Designing a minibinder against bacterial 8-oxo-dGTP diphosphatase

The binder covers a surface of bacterial 8-oxo-dGTP diphosphatase formed by a lysine-bearing loop, neighbouring strands and a helix carrying arginines. Leucines, phenylalanines and an aspartate lie among these positive charges.

Target sequence: MCAGPPKNIAVTAALIPCQDRIFIAQRPPHKKFGLLWEFPGGKVETGESLQSSLIREIDEELCWKIQVGEFYQHVQCRFQGFSVDLYAFWCTIEGGSLCLREHVAYHWACLDELSRFDFTLADRRLVSSLGRLRAIPHGGVATSYFS

Starting binder, 88 residues: MSDEEEVEYSLKTMELLYKYITGKPPSSDEELLKFIKAFVEFLKSQGRKAYFDESKNLVVIYYEDDDDDDEAAAKLLEKFKKYYKENQ

Computed backbone of the complex, before any changes:
Amino acid sequence: MCAGPPKNIAVTAALIPCQDRIFIAQRPPHKKFGLLWEFPGGKVETGESLQSSLIREIDEELCWKIQVGEFYQHVQCRFQGFSVDLYAFWCTIEGGSLCLREHVAYHWACLDELSRFDFTLADRRLVSSLGRLRAIPHGGVATSYFS
Amino acid sequence: MSDEEEVEYSLKTMELLYKYITGKPPSSDEELLKFIKAFVEFLKSQGRKAYFDESKNLVVIYYEDDDDDDEAAAKLLEKFKKYYKENQ
Repeated sequence: MCAGPPKNIAVTAALIPCQDRIFIAQRPPHKKFGLLWEFPGGKVETGESLQSSLIREIDEELCWKIQVGEFYQHVQCRFQGFSVDLYAFWCTIEGGSLCLREHVAYHWACLDELSRFDFTLADRRLVSSLGRLRAIPHGGVATSYFS
Repeated sequence: MSDEEEVEYSLKTMELLYKYITGKPPSSDEELLKFIKAFVEFLKSQGRKAYFDESKNLVVIYYEDDDDDDEAAAKLLEKFKKYYKENQ
């Protein structure tokens, strides 16, 4: 056996709803996938749970305190020599004030307008999945407030 | 599998890159197209698989694991900025 197990990078994504919209942010031009849009999150560090990683990343990048809710979807992207496992969770904002520390823009997007944005590869699969929803599910809370 | 390796950039995104590189929006569609062709040509010269799909108006770039950190991306962008300015 000339190679060990393939490298596997765990990444998190926050699906942050507000009414009928979901938060997306644009990557800075000087980073990998520059100027593409994403659901914010990042790499899971050694010893972190997925939820703890997501809470940390959103605080660092956006200055929001979030509660991590239900798991939404796992997406795997395979590259030569490694794979990326993206874990997306529904989240709610519990505190803080939005501050873009890394991103160059943000948008609160309706589900039907998500396809108009250039997403990173894994996030595009989340967009396809989200596009099949009739409403943003948030433990039934968002639906009850607006119906 | 091959769909997972390619990333698509719209003309709108290329306009933003143009503005980031030059400090202003392109003055015409022709200027934007010249920029896109220069960008794709530059990426190829750096060993990246890339092309401009004229039928869809998309720049297509293929990413591999040996060039996947933010420092390398920033360095590549600075090289392109110099390349583009030298060819004006």

Every structure and binding outcome here comes from computation, and none has been measured. Replacements are always in the binder, and each design is made from, and compared with, the best design so far.

1. With glutamine in place of Asp65, predicted affinity is about the same. The aspartate, in a loop, only grazes target Gln80, Gly81 and Phe82, whereas glutamine rests against Phe82. Binder Asp70 also gains a salt bridge to target Lys31. These additions bring no evident benefit, and the starting design stays.

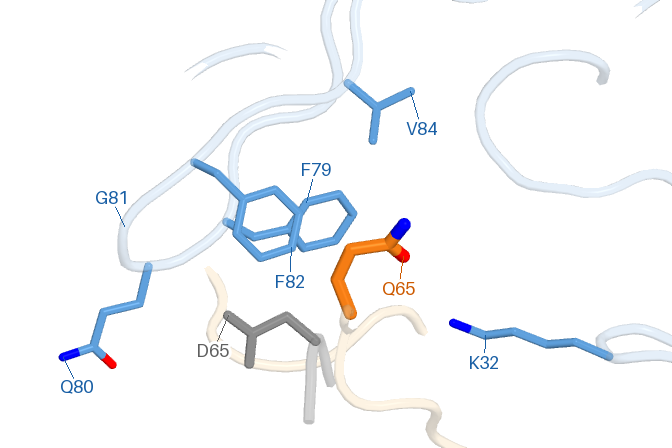
Glutamine (orange) in place of Asp65 (gray), with target residues including Gln80, Gly81 and Phe82 in blue. Only one of the repeated predictions is pictured each time, with dashes for its possible hydrogen bonds; the text follows the consensus of the predictions, so the two can differ.

2. Leucine in place of Ser2 is predicted to bind better. Serine has no lasting contact from this loop position, while the larger, nonpolar leucine lies against target Arg78 and Gln80. Binder Asp3 gains contacts with target Arg78 and Phe79, and binder Glu5 pairs with target Lys32. Leucine may help settle the binder's N-terminus along the target strand, and it is carried forward.

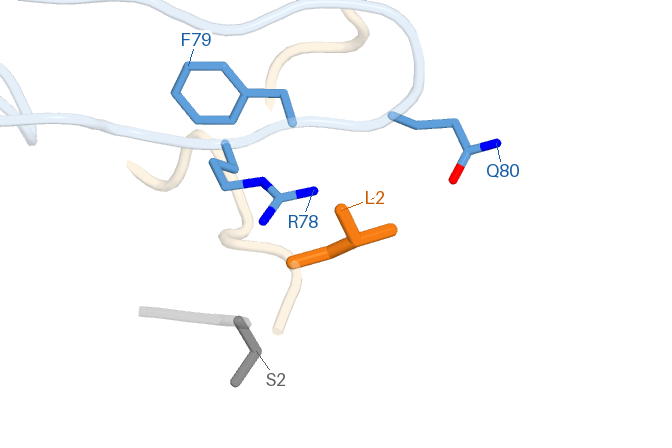
Leucine in place of Ser2 beside target Arg78, Phe79 and Gln80, with the old binder overlaid on the new pose.

3. Isoleucine in place of Leu2, alanine in place of Ser10 and leucine in place of Tyr63 make the modelled interaction much weaker. The binder adopts a different pose. Ser10's hydrogen bonds to target Asp118 disappear, as does Tyr63's packing against target Lys32 and Phe33, and position 2 retains only target Gln80. Losing the serine hydroxyl or the aromatic ring could matter, but their effects cannot be separated.

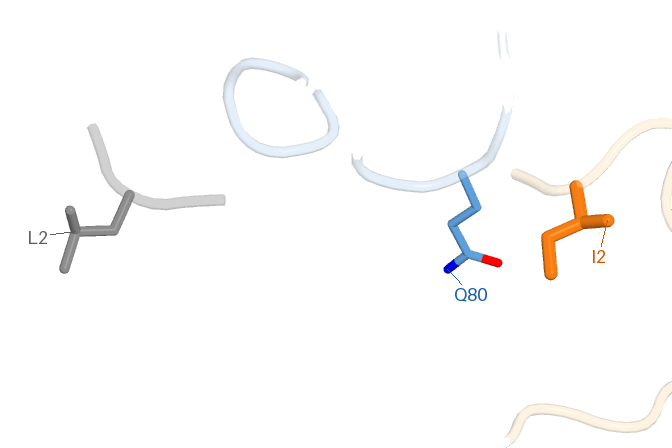
Isoleucine in place of Leu2 near target Gln80, with the old binder overlaid on the new pose.

4. Glycine in place of Glu5 scores level with the best design so far and is not kept. Glutamate forms a salt bridge with target Lys32 and lies against Phe33 and Phe79, whereas glycine merely brushes the target. Those side-chain contacts appear dispensable.

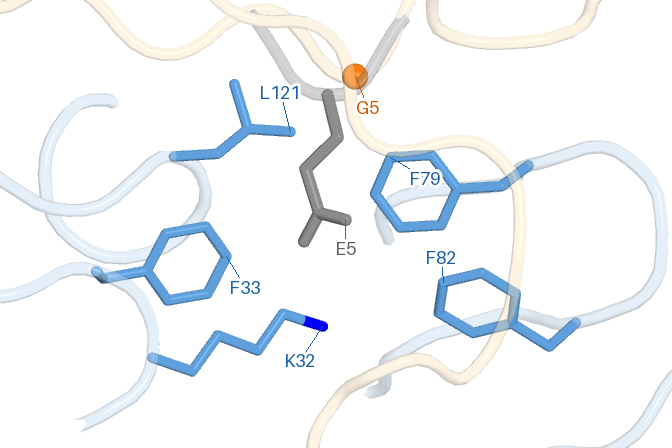
Glycine in place of Glu5, with target Lys32, Phe33, Phe79 and Leu121.

5. With histidine in place of Asp65, lysine in place of Ala73 and proline in place of Leu77, predicted affinity decreases sharply. The pose shifts. Histidine gains contacts, but position 73 leaves target Lys31 and Lys32, and binder Leu2 leaves target Arg78 and Gln80. Proline still meets target Pro29 and His30, although it may distort the binder's third helix.

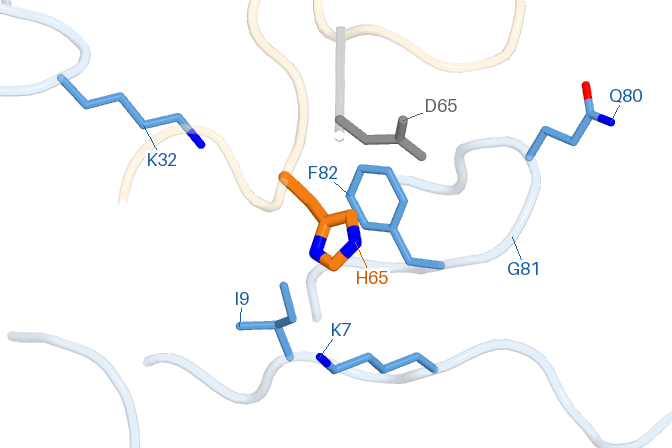
Histidine in place of Asp65, with target Lys7, Ile9, Lys32 and Phe82.

6. Proline in place of Leu16 leaves predicted affinity essentially unchanged. Leucine, in the first helix, skims target Gln26 and Leu35, while proline sits against Leu35 and Val104. Binder Leu2 and Asp3 lose some packing, perhaps offsetting the gains. The replacement is dropped.

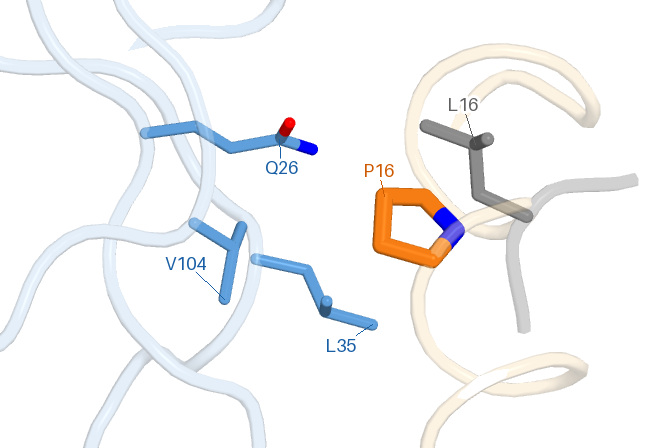
Proline in place of Leu16, with target Gln26, Leu35 and Val104.

7. Serine in place of Tyr9, lysine in place of Leu16 and asparagine in place of Ala74 give a design that scores far below the best so far. No reliable pose emerges, so its contacts are unknown. Tyr9 normally leans on target Leu36 and hydrogen-bonds to the Gly34 backbone, making the loss of its ring one possible cause.

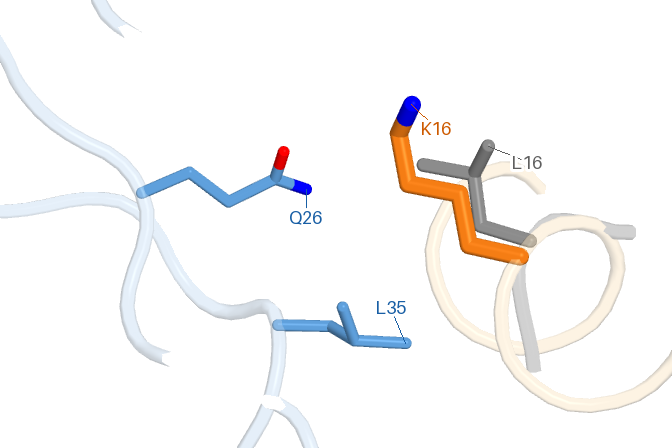
Lysine in place of Leu16 near target Gln26 and Leu35, with the variant overlaid on the earlier pose.

8. Alanine in place of Asp3, aspartate in place of Glu4 and asparagine in place of Tyr9 are expected to reduce affinity greatly. Asp3's hydrogen bonds to the target Arg78 backbone and its salt bridge to Arg125 vanish, along with Tyr9's contacts, and the pose shifts. Position 4 is marginal before and after, so the other replacements seem likelier causes.

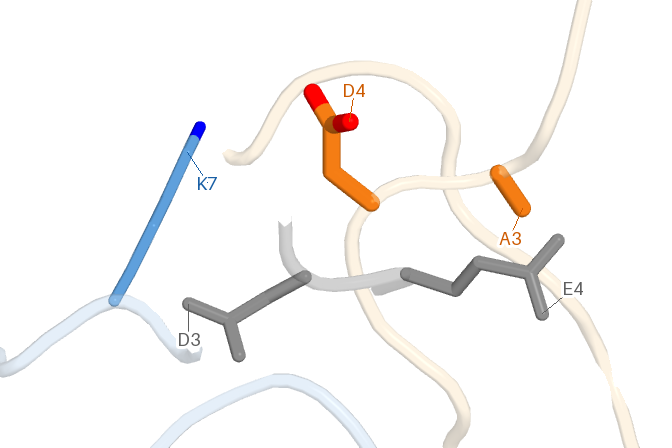
Alanine in place of Asp3 and aspartate in place of Glu4, with target Lys7 and the old binder overlaid on the new pose.

9. Glycine in place of Ala74 makes no appreciable difference to the modelled interaction. Packing against target His30 goes, but the backbone hydrogen bond to that residue survives, suggesting that the methyl group adds little. Alanine stays.

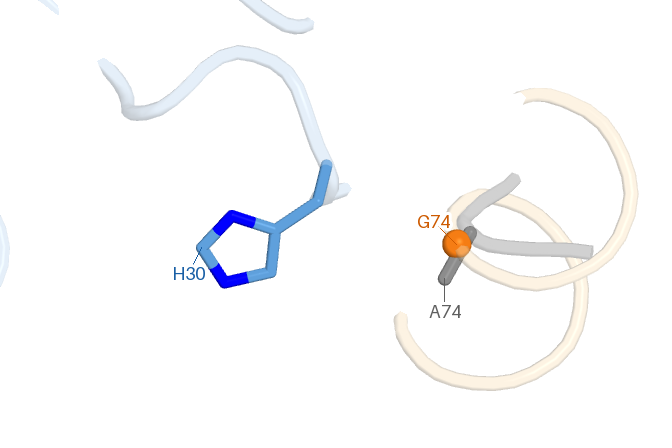
Glycine in place of Ala74, beside target His30.

10. The design with aspartate in place of Glu5, alanine in place of Asp65 and phenylalanine in place of Ala73 is predicted to bind worse. The shorter acid loses the salt bridge to target Lys32, though glycine did so harmlessly. Position 65 loosens from target Phe82. Phenylalanine keeps alanine's partners, target Lys31 and Lys32, but its bulk may explain why binder Asp70 loses a hydrogen bond to that loop.

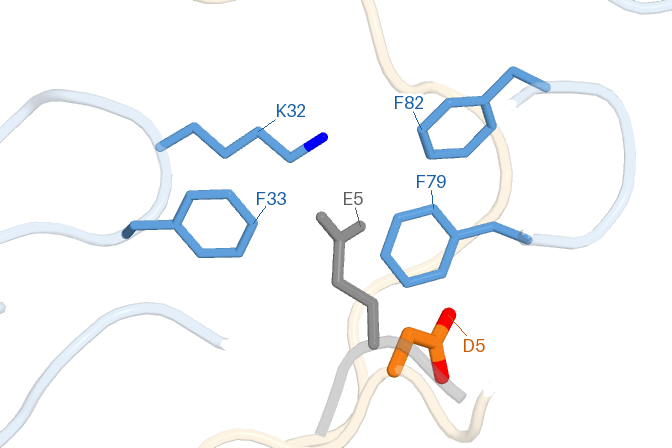
Aspartate in place of Glu5, with target Lys32, Phe33, Phe79 and Phe82.

11. With methionine in place of Leu2, glutamate in place of Leu16 and proline in place of Ala73, the modelled interaction gets weaker. Glutamate gains a hydrogen bond to target Gln26. However, methionine hardly reaches target Gln80, binder Asp3 loses its bonds to target Arg78, and proline retains only target Lys31. These losses plausibly outweigh the gains.

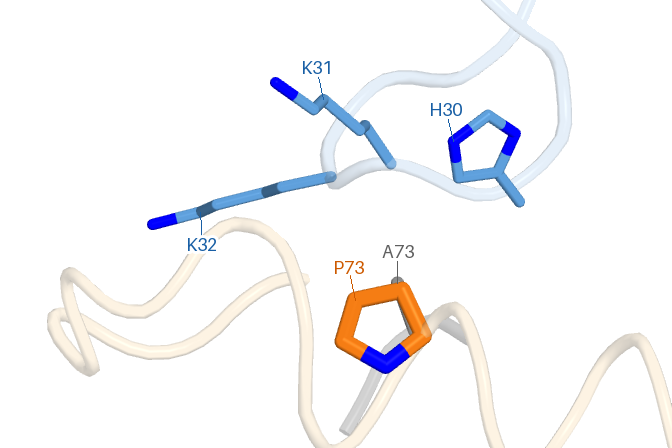
Proline in place of Ala73, with target His30, Lys31 and Lys32.

12. Valine in place of Leu2, alanine in place of Asp3 and serine in place of Asp65 decrease predicted affinity. The shorter valine only grazes target Gln80, and alanine, lacking a carboxylate, trades bonds with target Arg78 and Arg125 for contact with Phe82. Serine preserves position 65's packing, which points toward the N-terminal replacements as the cause.

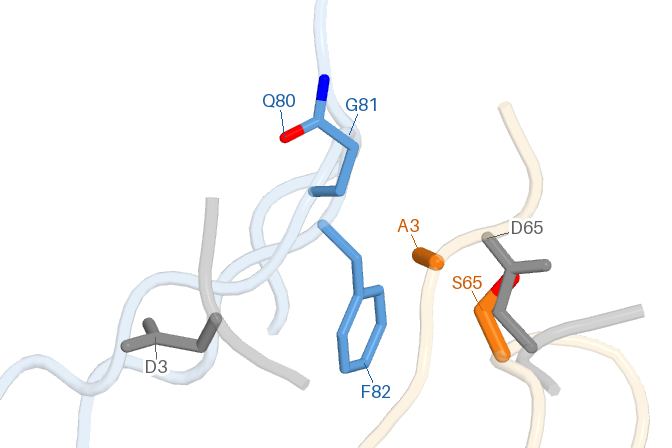
Alanine in place of Asp3 and serine in place of Asp65 near target Gln80, Gly81 and Phe82, with the old binder overlaid on the new pose.

13. Tyrosine in place of Glu6, alanine in place of Val7 and glutamine in place of Leu16 are expected to enhance affinity. Where glutamate scarcely meets target Arg124, tyrosine extends from the binder's first strand to cover Leu121 and Arg124, hydrogen-bonding to the latter. Alanine keeps target Phe33 but gives up Leu36, and glutamine's amide allows a hydrogen bond to target Gln26. No replacement can be credited alone, and all three are carried forward.

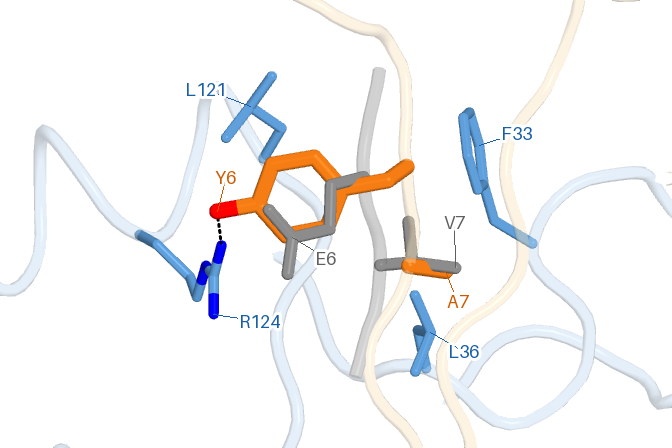
Tyrosine in place of Glu6 and alanine in place of Val7, with target Phe33, Leu36, Leu121 and Arg124.

14. With glutamate in place of Asp3, valine in place of Tyr6 and phenylalanine in place of Tyr9, predicted affinity holds about steady. Glutamate reproduces aspartate's contacts, and phenylalanine stays against target Leu36 without bonding to Gly34, suggesting that the charge and the ring are what count. Valine largely withdraws from target Leu121 and Arg124, so Tyr6 seems not to be essential. These replacements are not kept.

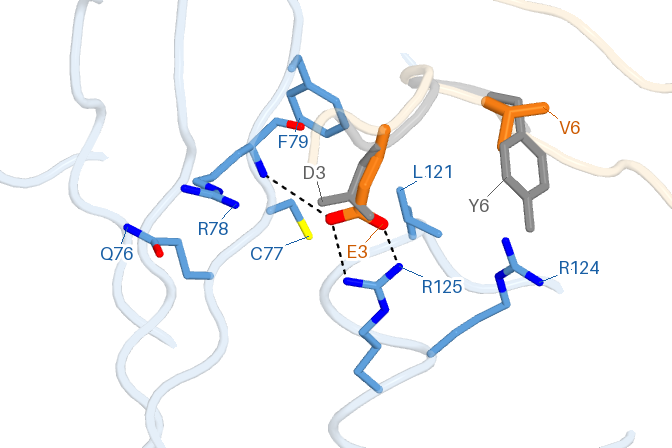
Glutamate in place of Asp3 and valine in place of Tyr6, with target Arg78, Phe79, Leu121, Arg124 and Arg125.

15. Proline in place of Leu17 scores below the best design so far. Both residues touch target Leu35, but binder Thr13 loses its packing there and binder Tyr20 leaves target Pro29. Proline lacks the backbone hydrogen that helices use for bonding, so it may disturb the first helix here, despite being tolerated at position 16.

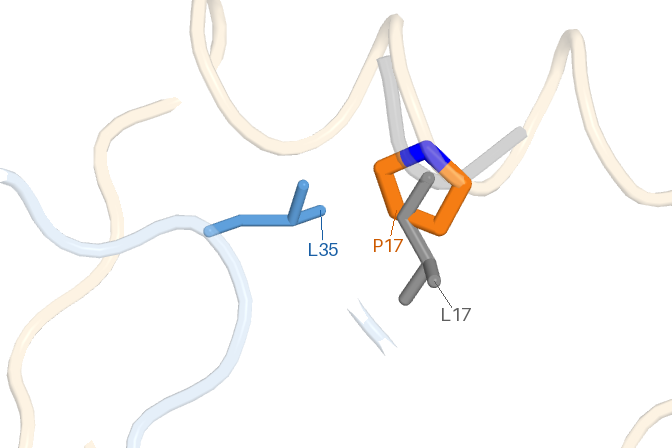
Proline in place of Leu17, beside target Leu35.

16. Glutamate in place of Tyr6, alanine in place of Tyr9 and glutamate in place of Asp66 yield a design predicted to bind far worse. The pose changes: position 6 moves from the target helix to Phe79 and Gln80, and position 9 from target Gly34 and Leu36 to Phe33. Position 66 has no stable contact either way. Removal of the ring at position 9 is again a plausible contributor.

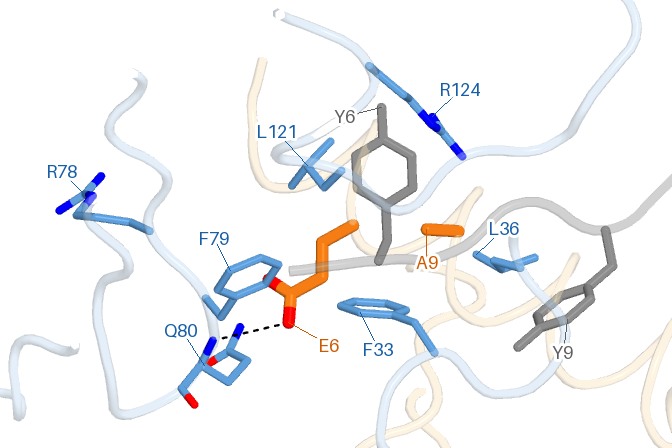
Glutamate in place of Tyr6 and alanine in place of Tyr9, with target Phe33, Leu36, Phe79, Gln80, Leu121 and Arg124.

The best overall is design 13, which combines Leu2, Tyr6, Ala7 and Gln16. It is predicted to bind far better than the start, and its interface is modelled with confidence.

Final sequence: MLDEEYAEYSLKTMEQLYKYITGKPPSSDEELLKFIKAFVEFLKSQGRKAYFDESKNLVVIYYEDDDDDDEAAAKLLEKFKKYYKENQ

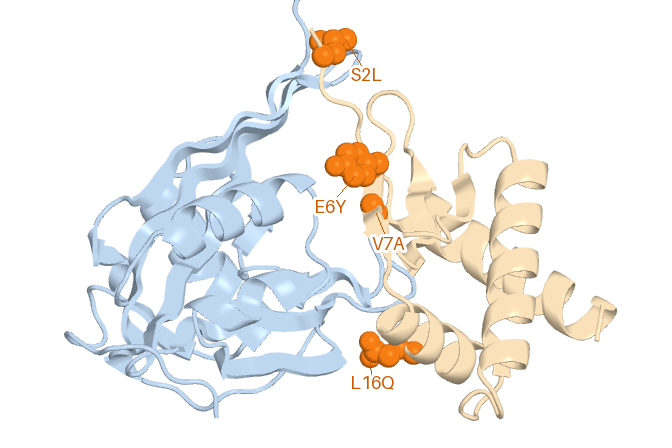
The final complex, with the target pale blue, the binder pale orange and side chains that differ from the start as orange spheres.

The predictions favor leucine at binder position 2, against target Arg78 to Gln80, and an acid at position 3, bridging the target's Arg78 backbone and Arg125. They also favor an aromatic ring at position 9 over target Leu36, and the combination of Tyr6, Ala7 and Gln16. Among these, only Leu2's benefit is shown in isolation.

Elsewhere, the preferred model keeps the hydroxyl-bearing Ser10 and Thr13 at target Asp118, Leu17 on target Leu35, and Tyr63, Asp70, a small Ala73 and Leu77 along the target loop from Pro29 to Phe33. Binder positions 5 and 74 tolerate glycine. The predictions argue against proline at position 17 and, on the weaker evidence of combined replacements, against removing the acid at 3, removing the ring at 9 or enlarging the side chain at 73.